A glycine, ringed by aromatic and aliphatic side chains, sits in the middle of a largely helical site on this DUF6664 domain-containing protein from Eubacteriales.

Target: MSEIKNFYKEYKDMFEEYLEDIIGNLKNKNEKYKQLQEQYYELLRKNRNLNWVLEGQNEGRNLNNYECKMLFKLIQIFYDMKEIEAKELFFLGGNEAYFYFKNMGILK

Starting minibinder, 66 residues: MFDLSIEERKEIIKELIKEAFEILNSDMGGREKIAAFSFLTGAALLLAKDNPELLKFYEEELEKNQ

Computed backbone of the complex, before any changes:
Amino acid sequence: MSEIKNFYKEYKDMFEEYLEDIIGNLKNKNEKYKQLQEQYYELLRKNRNLNWVLEGQNEGRNLNNYECKMLFKLIQIFYDMKEIEAKELFFLGGNEAYFYFKNMGILK
Amino acid sequence: MFDLSIEERKEIIKELIKEAFEILNSDMGGREKIAAFSFLTGAALLLAKDNPELLKFYEEELEKNQ
């Protein structure tokens, strides 16, 4: 019983780092995620004026119609990436539960 | 396949689901909540998956904690 909770309790600080590593590796195993990440940074590179908005430096700048359109695209890509990240983390948790029972000889 | 009785499995399922919802209400980061919640509810489901009585209990515990 106590061992089943080791996944997230015993290694709390390492758990955060472990999940960061999992997310950081998504570009190497998920082609759609890789393409979204490349699109995101390419769009940022082409629209350097938006960096301050995205970094949370809300300086009250007016955005023209083009900049608003580009910001909308960046936000859409960001959330598409987050959806893939969330699915990966959910699968990781379920997969860890499966292997925990398998290694104990309880599951085939 | 488990050595545990039905009543022992019910007790563990209840505890796992209760903890899963406690994780959602904690100050854990969003990533950690997703992974830990999935792990806990997944473990509970694995204890229940081959028994209709346990599956019903699993579903009832999920509803109870929402």

The binder laid its second helix across that glycine, the target's G93, with its first helix alongside. All mutations were in the binder, and each variant was compared with the baseline, the best design so far. Structures and outcomes alike are computed predictions, untested by experiment.

It seemed that F to I at position 2, I to L at 12 and A to L at 43 together favored predicted binding. Alanine 43 had reached only the target's F101, whereas leucine also met I4, A97 and Y100. Filling that hydrophobic patch plausibly helped, though its share was not isolated. This variant became the baseline.

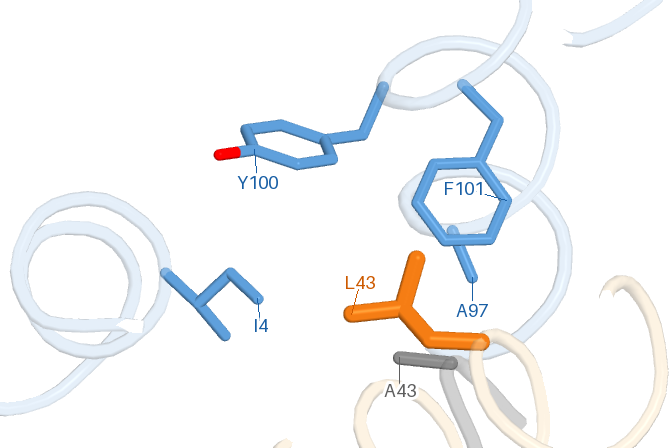
A to L at 43 beside target I4, A97, Y100 and F101, with the old side chain gray, the new orange and the target blue. Here and below, any dashes link polar atoms that lie close in one sampled model; the text goes by what most predictions agree on, which may be fewer bonds.

Following I to V at position 23 and R to N at 31, the binder was predicted to bind more strongly. Valine still rested on the target's Y8. Asparagine kept contact with target L89, gave up I23 and removed a positive charge near K82, perhaps easing repulsion. Both mutations were carried forward.

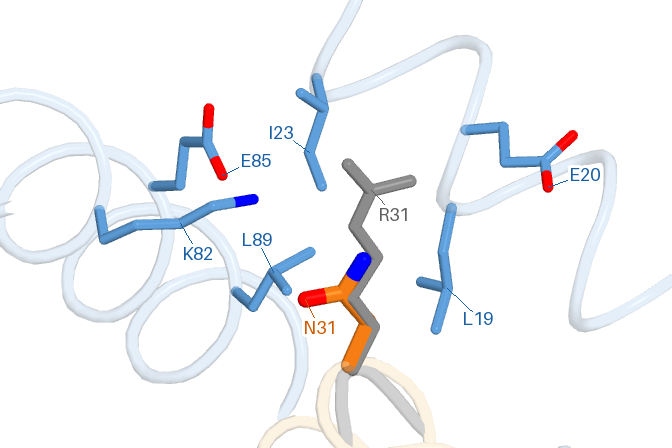
R to N at 31, near target I23, K82, E85 and L89.

Take I to L at position 34, A to P at 36 and L to R at 47. They hurt predicted binding badly, leaving no reliable pose. Proline may have distorted the central helix beside the target's Y8, and arginine put a charge where leucine had covered target F101.

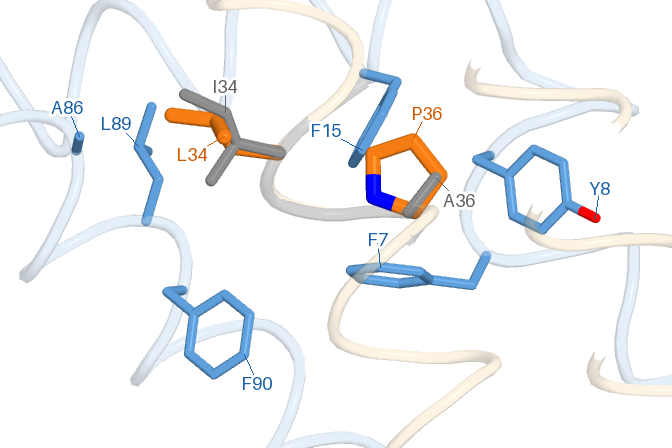
I to L at 34 and A to P at 36, overlaid on the baseline pose near target Y8 and F90.

By the model's reckoning, the variant with M to D at position 1, D to N at 3, L to Y at 16 and A to T at 35 was a stronger binder. Aspartate 1 traded the target's I106 for a salt bridge with K108. Threonine 35 added target F7 and L92 to alanine's F15 and L19, suggesting a snugger fit. Tyrosine 16 only grazed the target, and position 3 made no lasting contact. All four entered the baseline.

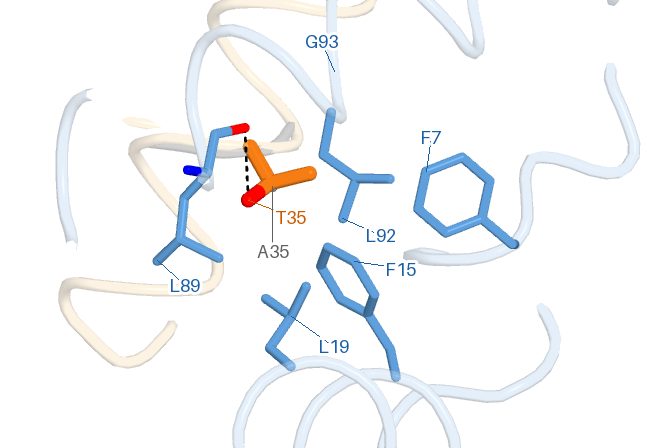
A to T at 35, among target F7, F15, L19 and L92.

With T to I at position 35 and S to G at 38, predicted binding weakened. Isoleucine gained the target's L89 but lost F7. Serine had hydrogen-bonded to the backbone of target F90 and G94, while glycine merely brushed that stretch, a likely cost. The baseline stayed.

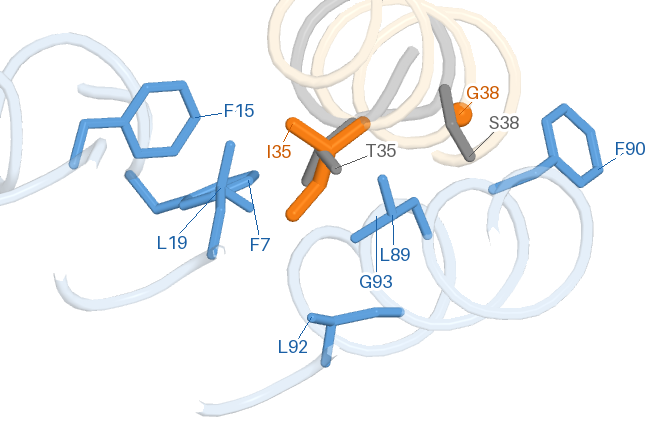
T to I at 35 and S to G at 38, near target F7, L89, F90 and G93.

It appeared that E to A at position 32 with S to L at 38 was very unfavorable to predicted binding. The model could not place the binder confidently. Alanine shortened a side chain that had lain along the target's F15, E16 and L19, and leucine brought bulk without a hydroxyl against target G93.

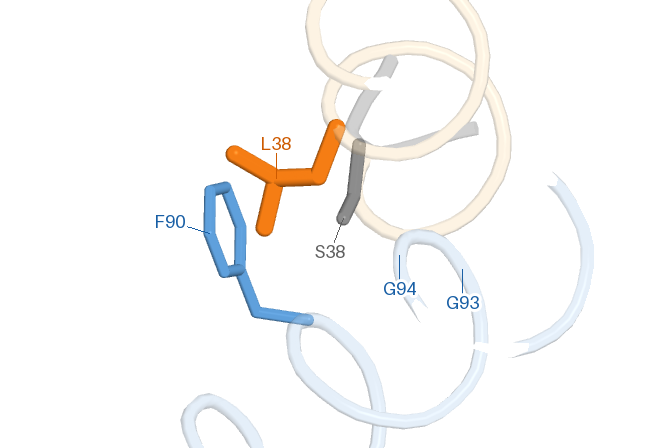
S to L at 38, overlaid on the baseline pose by target F90, G93 and G94.

After L to G at position 12 and S to Y at 38, the binder was expected to bind far more weakly, with no dependable pose. Glycine removed the side chain touching the target's M1 and may have loosened the first helix. Tyrosine was probably too large for serine's place against the target backbone.

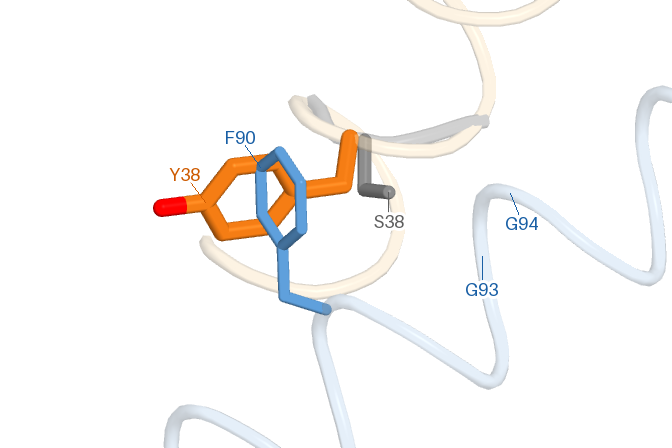
S to Y at 38, overlaid on the baseline pose by target F90, G93 and G94.

Consider I to V at position 2 and L to E at 12. They hurt predicted binding severely, and the docking became uncertain. The old side chains had touched only the target's I106 and M1, which hardly explains so large a loss. A charge at 12 may have upset the binder's own packing.

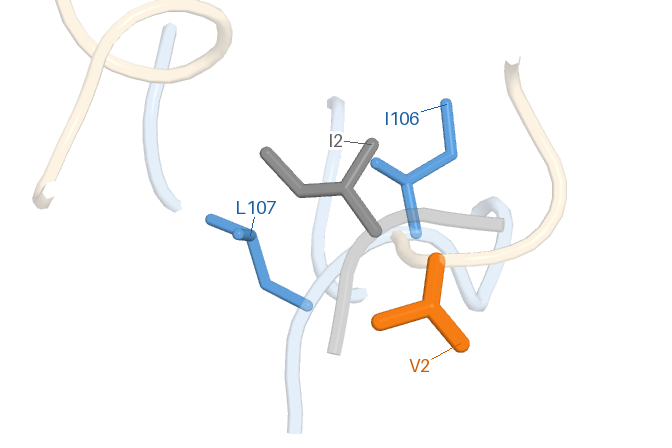
I to V at 2, overlaid on the baseline pose beside target I106 and L107.

As the model saw it, the variant with E to K at position 15 and E to R at 32 was a weaker binder. Position 15 had no stable contact either way. Arginine escaped the like charge of the target's E16 and hydrogen-bonded to the Y8 backbone, but approached positive K12 and lost L19. The binder's E19 also lost its salt bridge to target K9.

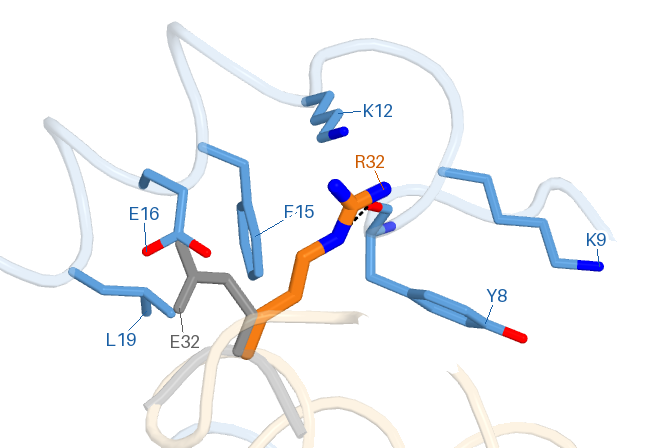
E to R at 32, near target Y8, K12, F15 and E16.

With I to V at position 34 and F to L at 39, predicted binding fell sharply. Valine kept the target's A86, L89 and F90. Leucine gained target I4 but lost N6, F7 and Y100, suggesting that it could not fill the ring's space. The binder's E19 also lost its bonds to target Y8 and K9.

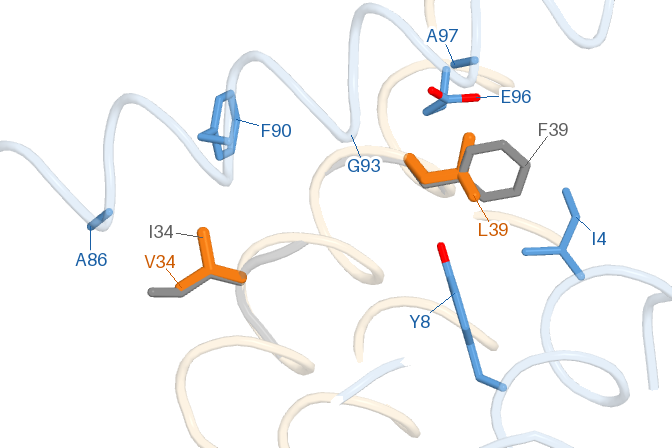
F to L at 39 and I to V at 34, near target Y8, F90, G93 and A97.

It seemed that Y to I at position 16, F to Y at 39, L to A at 43 and L to F at 46 were together very unfavorable to predicted binding. Isoleucine 16 touched the target's I4, and phenylalanine 46 kept leucine's partners. Tyrosine 39 hydrogen-bonded to the target's I4 backbone but lost N6 and Y100, while alanine 43 retained only F101. Uncovering target Y100 may have contributed.

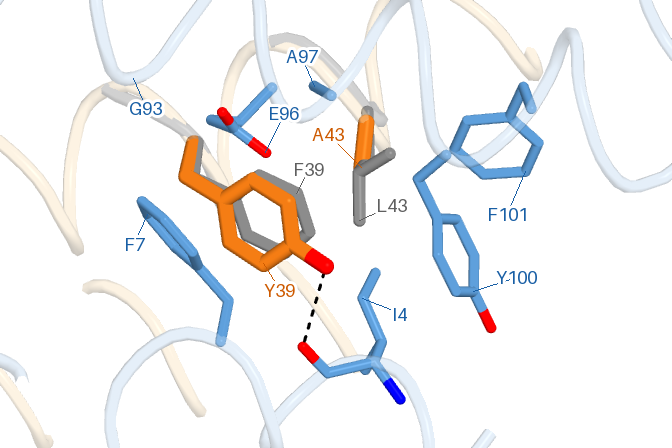
F to Y at 39 and L to A at 43, near target I4, A97, Y100 and F101.

Following V to D at position 23, E to R at 32 and F to K at 39, modelled binding was much weaker, and no convincing complex emerged. Two hydrophobic contacts with the target's Y8 had been replaced by charges, which are costly to bury. Arginine 32 had already accompanied a loss.

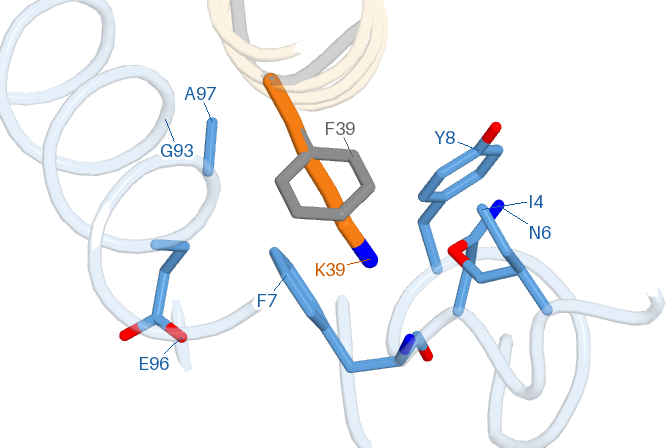
F to K at 39, overlaid on the baseline pose among target F7, Y8, G93 and A97.

Now take T to L at position 35 and S to I at 38. They greatly hurt predicted binding, with no trustworthy placement. Both swapped a small hydroxyl side chain for a larger hydrocarbon, probably crowding the target helix around L92 and G93 and forfeiting serine's backbone bonds.

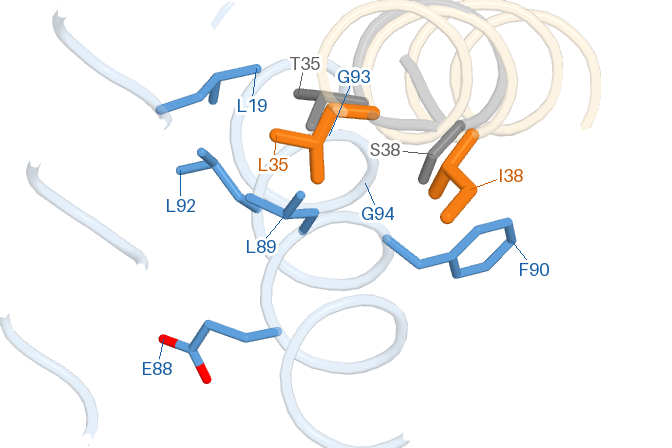
T to L at 35 and S to I at 38, overlaid on the baseline pose near target F90, L92 and G93.

By the model's reckoning, the variant with D to Y at position 1 and E to D at 11 was a weaker binder. Tyrosine lay against the target's G105, I106 and K108 but could not keep the salt bridge. Position 11 stayed clear of the interface, so the lost charge pair is the likelier explanation.

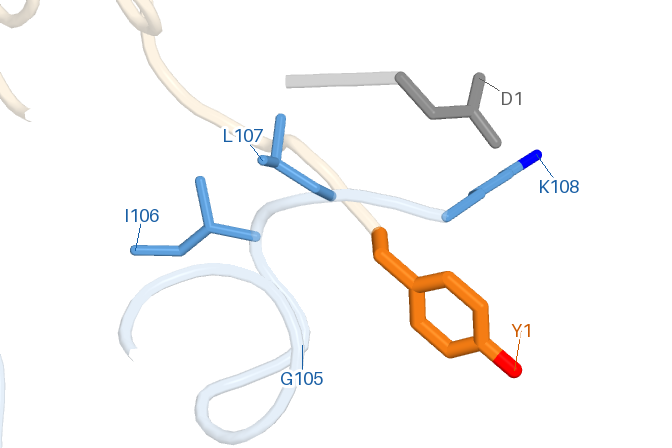
D to Y at 1 near target G105, I106 and K108, with the old binder overlaid on the new pose.

With E to L at position 32 and F to N at 39, predicted binding weakened greatly, and the pose was unresolved. Leucine removed a like charge beside the target's E16, but small, polar asparagine presumably could not replace a ring nestled among target F7, Y8 and A97.

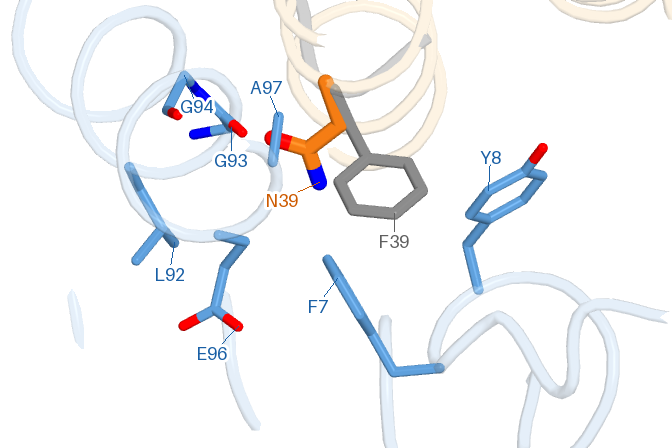
F to N at 39, overlaid on the baseline pose among target F7, Y8, G93 and A97.

It appeared that L to H at position 43 with L to M at 46 was strongly unfavorable to predicted binding, yielding no credible pose. Both leucines had covered the target's A97 and F101. Histidine probably brought too much polarity there, though flexible methionine may also have fitted less well.

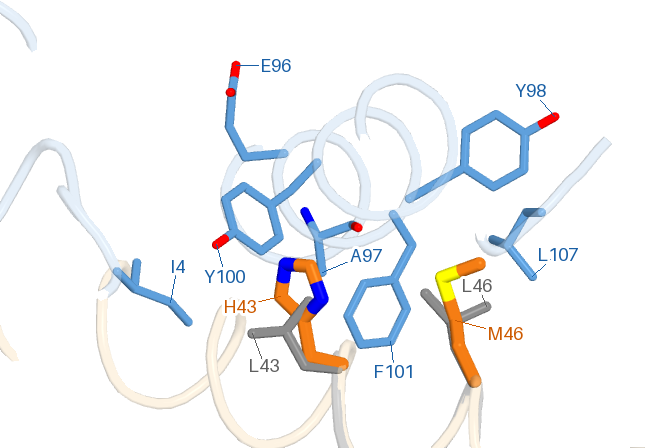
L to H at 43 and L to M at 46, overlaid on the baseline pose near target A97, Y98 and F101.

Following T to Y at position 35 and L to Q at 43, the binder was predicted to bind far more weakly and had no assured pose. Tyrosine likely overfilled threonine's niche between the target's F15 and L92, while glutamine set an amide against the hydrophobic patch at target F101.

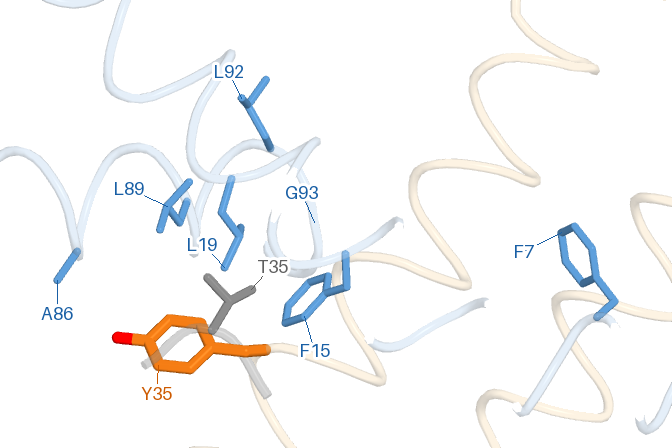
T to Y at 35, among target F7, F15, L19 and L92.

The best design was the fourth variant, which carried the mutations of the first two as well. Its predicted binding was far better than the starting design's, and its interface was modelled with confidence.

Final sequence: DINLSIEERKELIKEYIKEAFEVLNSDMGGNEKITAFSFLTGLALLLAKDNPELLKFYEEELEKNQ

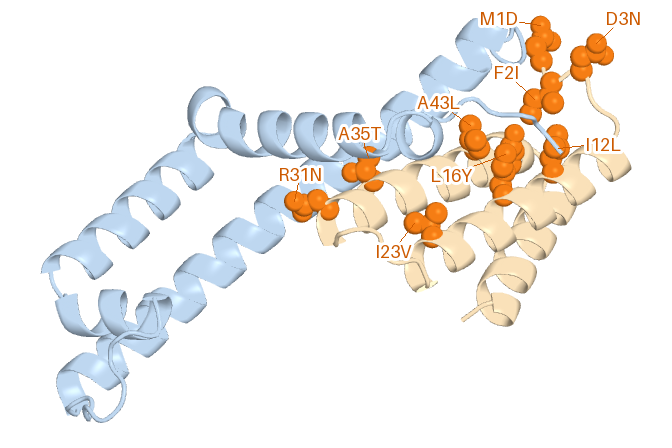
The final complex, with the target pale blue, the binder pale orange and side chains that differ from the start as orange spheres.

Since mutations always came in groups, preferences at single positions remain inferences. The predictions favor a binder helix with serine at 38 bonding to the target's F90 and G94 backbone, phenylalanine at 39 between target Y8 and A97, and a modest threonine at 35. They favor isoleucine at 34 against target F90, and leucines at 43, 46 and 47 over target F101. At the edges, they favor binder D1 paired with target K108, binder E19 with target K9, and keeping the binder's L12, N31 and E32. They disfavor bulk at 35 or 38, loss of the hydroxyl at 38, polar or charged replacements at 39 or 43, and proline within the central helix.